Interviewer: A valine sits exposed on a helix of 2-dehydro-3-deoxy-phosphogluconate aldolase from Haemophilus influenzae, among leucines and charged side chains.

The target sequence is: MSYTTQQIIEKLRELKIVPVIALDNADDILPLADTLAKNGLSVAEITFRSEAAADAIRLLRANRPDFLIAAGTVLTAEQVVLAKSSGADFVVTPGLNPKIVKLCQDLNFPITPGVNNPMAIEIALEMGISAVKFFPAEASGGVKMIKALLGPYAQLQIMPTGGIGLHNIRDYLAIPNIVACGGSWFVEKKLIQSNNWDEIGRLVREVIDIIK

The starting minibinder, 68 residues long, is: MMTREELLEEIFRRAEEIVEERGGSISLLRALAKRVPEFFKAVSEAKTSEERKKQLKLFDKALEEYRA

The two are predicted to dock like this:
């Protein structure tokens, strides 16, 4: 059975942080996922920035059926089909493309589209979507912008991504409408490519310790 | 009468079946992922239930290329 959007939101609220991952080699997802799971973070947003993404999602689903898997940076209908058939639980997009949102809805494939302004938010709400990515978070005004947008759009459930790190993640999570934050500093490509699983684990524990 | 959503799900499911029959080939999945959206669009643009059902039949015919 596939997760509903509400089930995904509930899982994200428990996790509070989502690793946003870009891979050049799909096989790296396995030791990365082992490291994430050991540290209590059985979630991955695997971005479609290389051809490795679909393979990585397939490997992760096969080896860790318990992981919550997002396909990130999905921009095309081809990528929606790849993400769903590869075993992603939901799609994350940097912006709101109504054609991509509608396709996901028609396939019963949950999507959290990116928004950063009233027009995009109102389009999302008209399409029945209140769970959104706020992207790029810091460049769009960060916590201050989110608080301003929550005045008229108090029903939003928000996943901020972009420019988030240890210095600001608690400020975001202090807002009740924030479901979870996306971040990449603890799963950077350099760490993955150098097989530095110990440092990734340390960085994961560090963020989990400050957001508890 | 199948809804638009049911037809899109059925097209998707049939594409997955042929990939599984061929051992889960990623190259086949990528090929179908390029082709399947054409049929999604055609179903969305169809004006009648009869036209939508024709798209499913055309999709099945197109799938023969991948079973050889």
């Amino acid at each position: 059975m596939s997760y509903t959007t509400q089930q995904i939101i509930e899982k994200l609220r428990e996790l509070k942080i989502v690793p946003v991952i870009a891979l050049d080699n799909a096989d790296d997802i396995l030791p990365l996922a082992d490291t994430l799971a050991k540290n209590g973070l059985s979630v991955a947003e695997i971005t479609f920035r290389s051809e490795a993404a679909a393979d990585a999602i397939r490997l992760l689903r096969a080896n860790r059926p318990d992981f919550l898997i997002a396909a990130g940076t999905v921009l095309t209908a081809e990528q929606v089909v790849l993400a769903k058939s590869s075993g992603a639980d939901f799609v994350v997009t940097p912006g709101l493309n109504p054609k991509i949102v509608k396709l996901c809805q028609d396939l019963n494939f949950p999507i959290t589209p990116g928004v950063n302004n009233p027009m995009a938010i109102e389009i999302a709400l008209e399409m029945g979507i209140s769970a959104v990515k706020f992207f790029p978070a810091e460049a769009s005004g960060g916590v201050k912008m989110i608080k301003a947008l929550l005045g008229p759009y108090a029903q939003l459930q928000i996943m901020p991504t972009g420019g988030i790190g240890l210095h600001n993640i608690r400020d975001y999570l202090a807002i009740p409408n924030i479901v979870a934050c996306g971040g990449s500093w603890f799963v950077e490509k350099k760490l993955i490519q150098s097989n530095n699983w110990d440092e990734i684990g340390r960085l994961v524990r560090e963020v989990i310790d400050i957001i508890k | 009468m199948m809804t638009r959503e049911e037809l899109l799900e059925e097209i998707f499911r049939r594409a997955e079946e042929i990939v599984e029959e061929r051992g889960g080939s990623i190259s086949l999945l990528r090929a179908l992922a390029k082709r399947v959206p054409e049929f999604f669009k055609a179903v969305s643009e169809a004006k009648t239930s009869e036209e939508r059902k024709k798209q499913l039949k055309l999709f099945d015919k197109a799938l023969e290329e991948y079973r050889a």

How do they meet?

Designer: Every structure and outcome here is a computed estimate, and none is a measurement. That valine, the target's Val81, touches the binder's Phe12 on helix 1 and Ala33, Pro37 and Phe40 on helix 2. Nearby, binder Arg4 forms a salt bridge with target Asp106.

Interviewer: What does the binder edit Phe12Asp do?

Designer: It is strongly disfavored by the calculation. Phe12 lies against target Val81, Lys84 and Ser85, and with aspartate no reliable pose emerges. A short, charged side chain probably cannot cover this largely nonpolar patch.

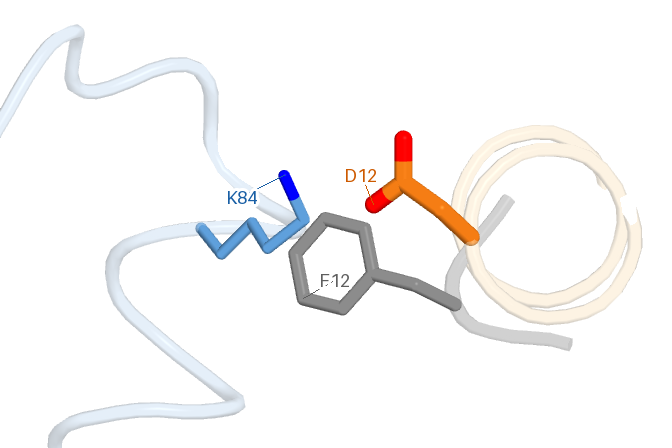
Phe12Asp near target Lys84, with the old side chain gray, the new orange and target residues blue. In every panel, a dashed line is a polar contact in that particular model; the text goes by what most predictions agree on, which may be fewer bonds.

Interviewer: And Glu9Asp/Glu16Gln/Phe40Met?

Designer: That candidate is far inferior by the score, and its placement is uncertain. Originally, Glu9 hydrogen-bonds to target Asn108, Glu16 rests on Ser85, and Phe40 covers Val81, Leu103 and Leu107. Losing the ring could matter, but these edits arrive together.

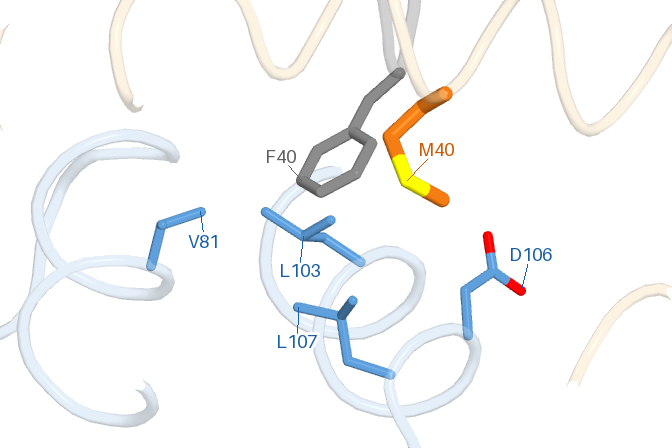
Phe40Met beside target Val81, Leu103, Asp106 and Leu107.

Interviewer: What about Phe39Tyr?

Designer: The calculation disfavors it heavily and finds no dependable pose. Phe39, on helix 2, has no consistent target contact, so contacts don't explain the cost of an added hydroxyl.

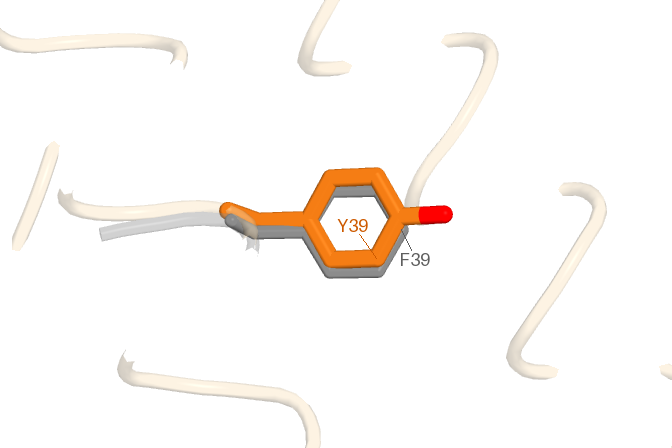
Phe39Tyr, with no target residue close enough to show.

Interviewer: How does Glu5Tyr/Glu9Tyr/Arg30Asn fare?

Designer: It is far inferior by the score, with no settled placement. It removes a negative charge near target Asp106, but also replaces the side chains that hydrogen-bond to target Asn108 and the Glu51 backbone. No single edit can be blamed.

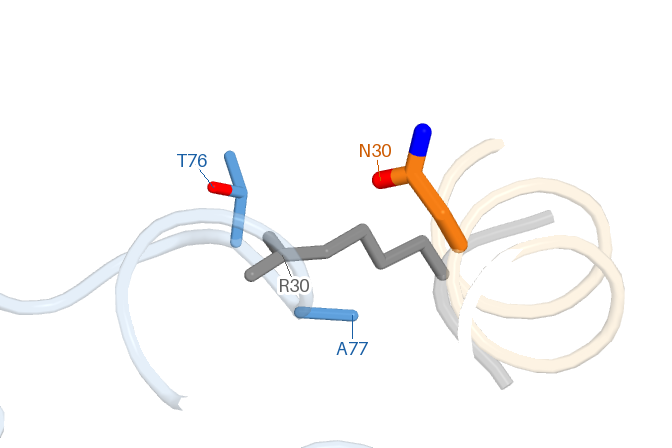
Arg30Asn with target Thr76 and Ala77.

Interviewer: And Glu9Asp/Glu16Gln/Pro37Val?

Designer: This is strongly favored by the calculation and becomes the best design so far. Asp9 gives up the bond to target Asn108, while Gln16 adds one to the Ser85 backbone. Val37 meets target Ala77 and Glu78, where proline met Ala77 and Val81, and binder Val36 now reaches Val81. Replacing proline may regularize helix 2. The other two edits also accompanied Phe40Met, so the contrast points to positions 37 and 40.

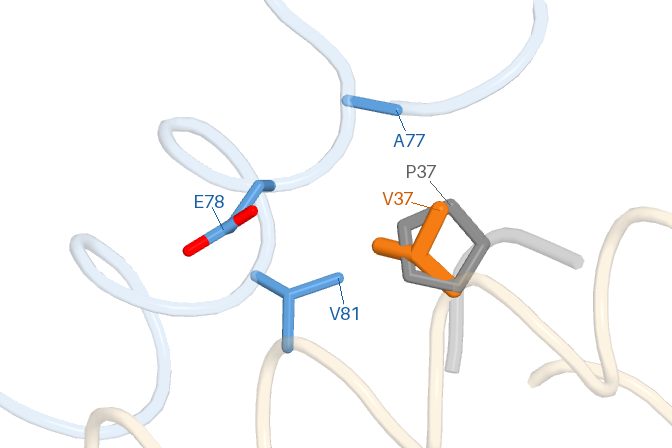
Pro37Val beside target Ala77, Glu78 and Val81.

Interviewer: From there, what does Phe40Ile do?

Designer: By the score, it is far inferior. The ring spans target Val81, Leu103 and Leu107, whereas isoleucine only grazes Leu103. Taken with the methionine candidate, this suggests that hydrophobicity without the ring's breadth is insufficient.

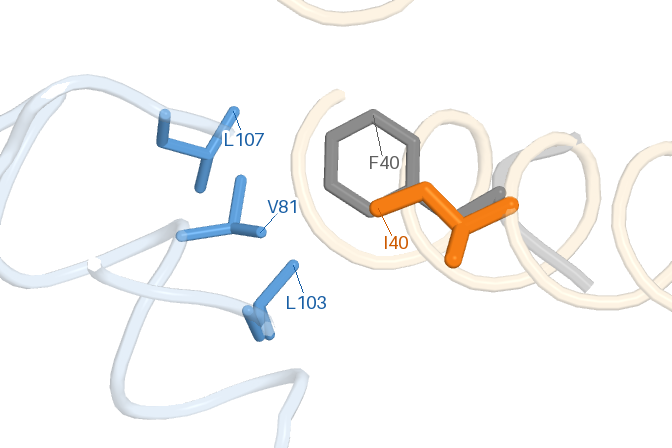
Phe40Ile with target Val81, Leu103 and Leu107.

Interviewer: What about Phe12Glu/Leu29Glu/Val37Lys?

Designer: It is sharply disfavored by the calculation, and no trustworthy pose remains. Nonpolar side chains facing target Val81, Ser85 and Ala77 all become charged, and burying those charges is presumably costly.

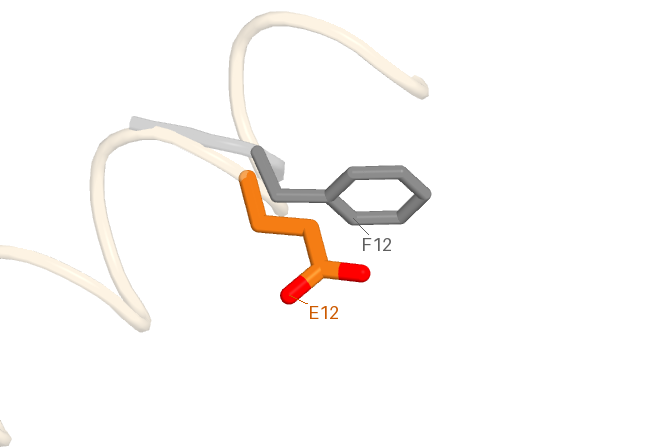
Phe12Glu, with no target residue near enough to draw.

Interviewer: And Leu29Ala/Ala31Ile/Leu58Glu?

Designer: This candidate is inferior by the score. Leu29 leans on target Arg58 and Ser85, while alanine just brushes Leu82 and Ser85. Binder positions 31 and 58 have no stable target contact before or after. Elsewhere, Ala33 loses target Leu82 and Phe40 loses Val81, though which edit is responsible is unclear.

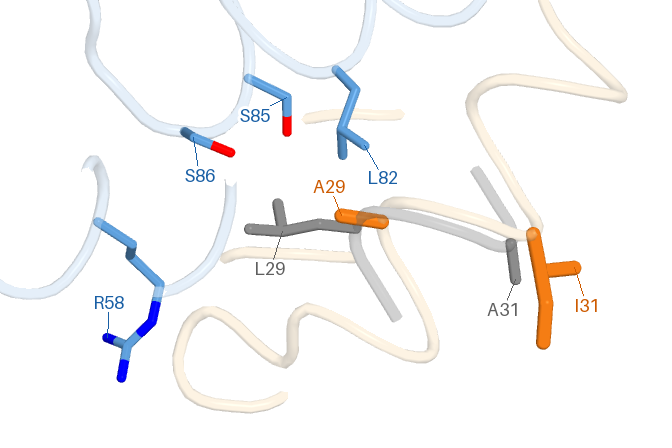
Leu29Ala and Ala31Ile with target Arg58, Leu82, Ser85 and Ser86.

Interviewer: How about Arg30Tyr/Ala33Phe/Lys34Tyr?

Designer: The calculation strongly disfavors it and cannot place the binder confidently. Beforehand, Arg30 pairs with target Glu51, Ala33 sits against Val81 and Leu82, and Lys34 lies along Glu78. Three aromatic rings may overcrowd this face of helix 2.

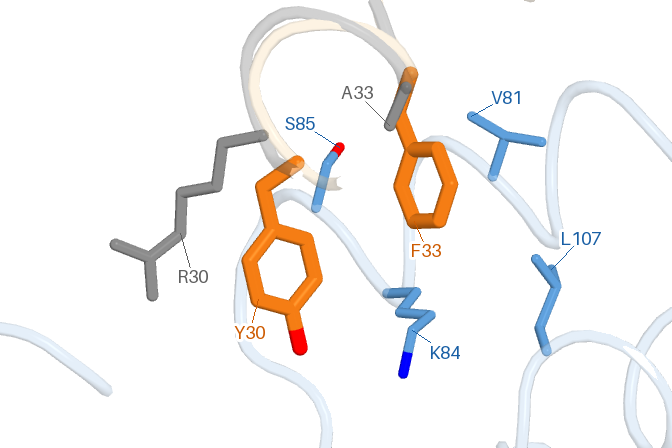
Ala33Phe and Arg30Tyr with target Val81, Lys84, Ser85 and Leu107.

Interviewer: What does Gly24Gln do in the loop?

Designer: It is inferior by the score. Glycine hardly reaches target Arg58, whereas glutamine rests against it, bonds to it through the main chain, and also bonds to the target's Ser85 backbone. Binder Gln16, however, loses its own bond to that backbone. Glycine's flexibility may be worth more than the added contacts.

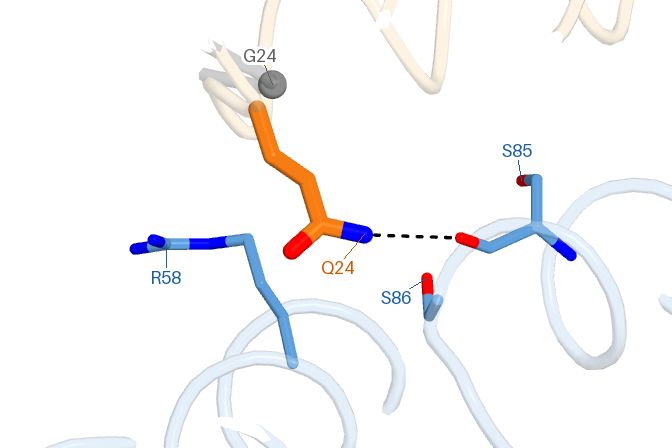
Gly24Gln beside target Arg58, Ser85 and Ser86.

Interviewer: And Glu5Gln/Ser44Asp/Lys47Glu?

Designer: The calculation favors it, making it the best design so far. Glu5 holds a negative charge near target Asp106, while neutral Gln5 hydrogen-bonds to that residue's backbone. Relieved repulsion is a plausible reason, although Asp44 brings another negative charge near Asp106 and the edits aren't separated. Glu47 makes no lasting contact, and binder Phe12 gains target Leu107.

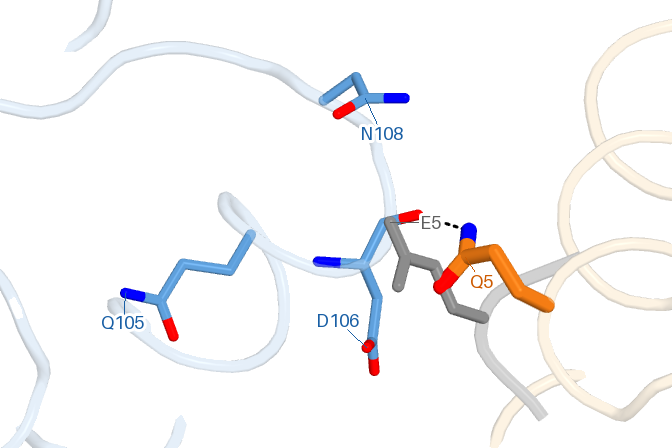
Glu5Gln with target Gln105, Asp106 and Asn108.

Interviewer: What about Leu29Ala alone?

Designer: It is superior by the score and is carried forward. Leucine's contact with target Arg58 gives way to light touches on Leu82 and Ser85, and binder Gln16 recovers the Ser85 backbone bond lost in the previous step. The smaller side chain may let its neighbors settle. An edit from a disfavored group can thus help alone, here on a changed background.

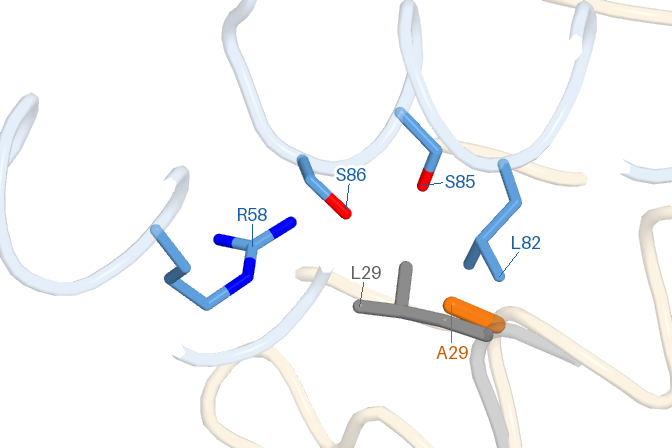
Leu29Ala near target Arg58, Leu82, Ser85 and Ser86.

Interviewer: And Ala33Phe alone?

Designer: That is heavily disfavored by the calculation. The ring touches target Val81 and Ser85 instead of Val81 and Leu82. Binder Phe12 and Val36 both lose Val81, and Arg30 shifts from target Leu82 to Glu78. The bulk seems to pry the central packing apart.

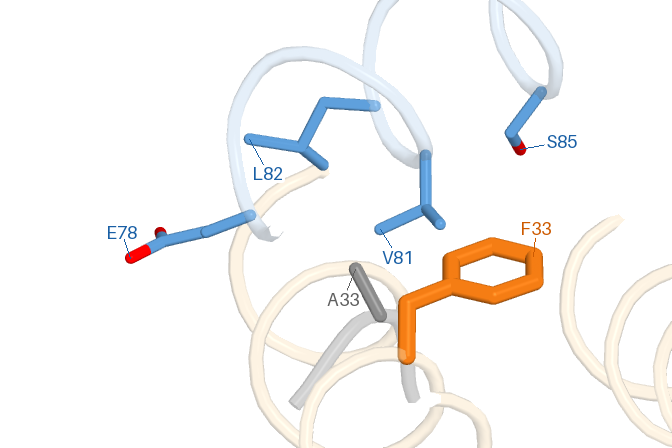
Ala33Phe among target Glu78, Val81, Leu82 and Ser85.

Interviewer: How does Ala31Ile/Ala46Gly/Glu47Lys fare?

Designer: It is far inferior by the score, without a convincing pose. None of these positions, on helix 2 and the following loop, consistently touches the target beforehand, so contacts offer no explanation.

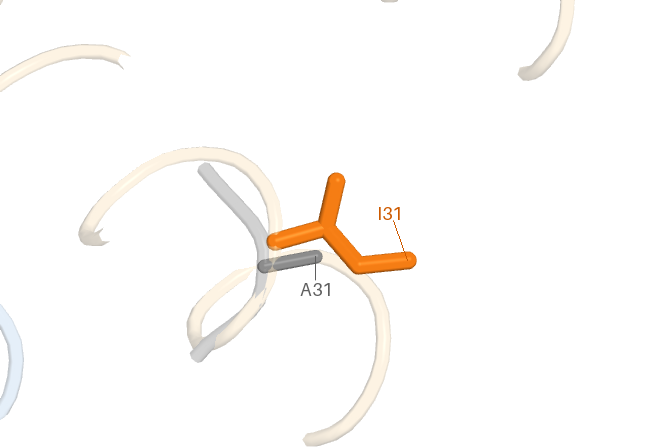
Ala31Ile, with no target residue within drawing range.

Interviewer: And Leu58Glu alone?

Designer: The score is essentially unchanged, and the edit isn't kept. On the binder's helix 3, neither side chain holds a target contact. That casts suspicion on Ala31Ile in the earlier Leu29Ala/Ala31Ile/Leu58Glu candidate, though it never appears alone and the backgrounds differ.

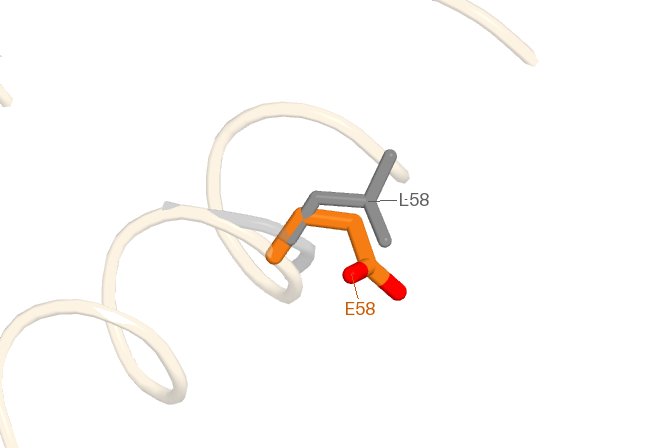
Leu58Glu, with no target residue close enough to appear.

Interviewer: Which design is best overall?

Designer: The one carrying Glu5Gln/Glu9Asp/Glu16Gln/Leu29Ala/Pro37Val/Ser44Asp/Lys47Glu. It is far superior to the start by the score, and its interface is predicted with confidence.

Its sequence is: MMTRQELLDEIFRRAQEIVEERGGSISLARALAKRVVEFFKAVDEAETSEERKKQLKLFDKALEEYRA

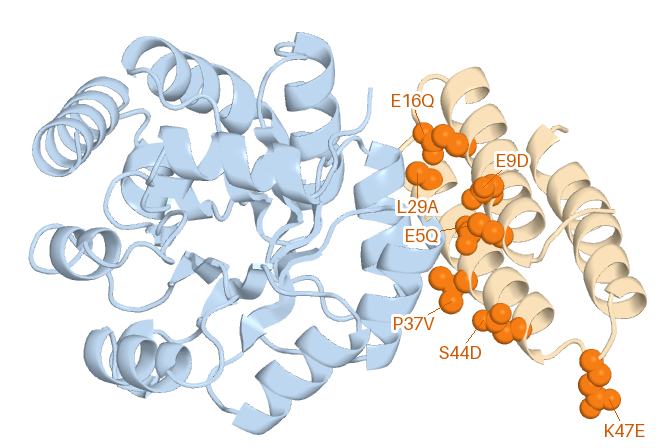
The final complex, with the target pale blue, the binder pale orange and changed side chains as orange spheres.

Interviewer: So what does this target want from a binder?

Designer: The predictions favor nonpolar cover for the target's Val81, Leu82, Leu103 and Leu107. On the binder, that means phenylalanines at 12 and 40, a small alanine at 33 and valine at 36. Beside them, alanine is preferred to leucine at 29, Val37 meets target Ala77 and Glu78, and Ile26 lies against Ala54, Asp55 and Arg58.

Around the rim, the favored design uses glutamines at 5 and 16 to hydrogen-bond to the target backbone at Asp106 and Ser85, and keeps glycine at 24. Its Arg4, Glu20 and Asp44 form salt bridges with target Asp106, Arg58 and Lys102, respectively, though their separate worth is untested.

The predictions argue against negative charge at 12, bulk at 33 and losing the ring at 40. They also disfavor tyrosine at 39, even though the phenylalanine there has no steady hold on the target.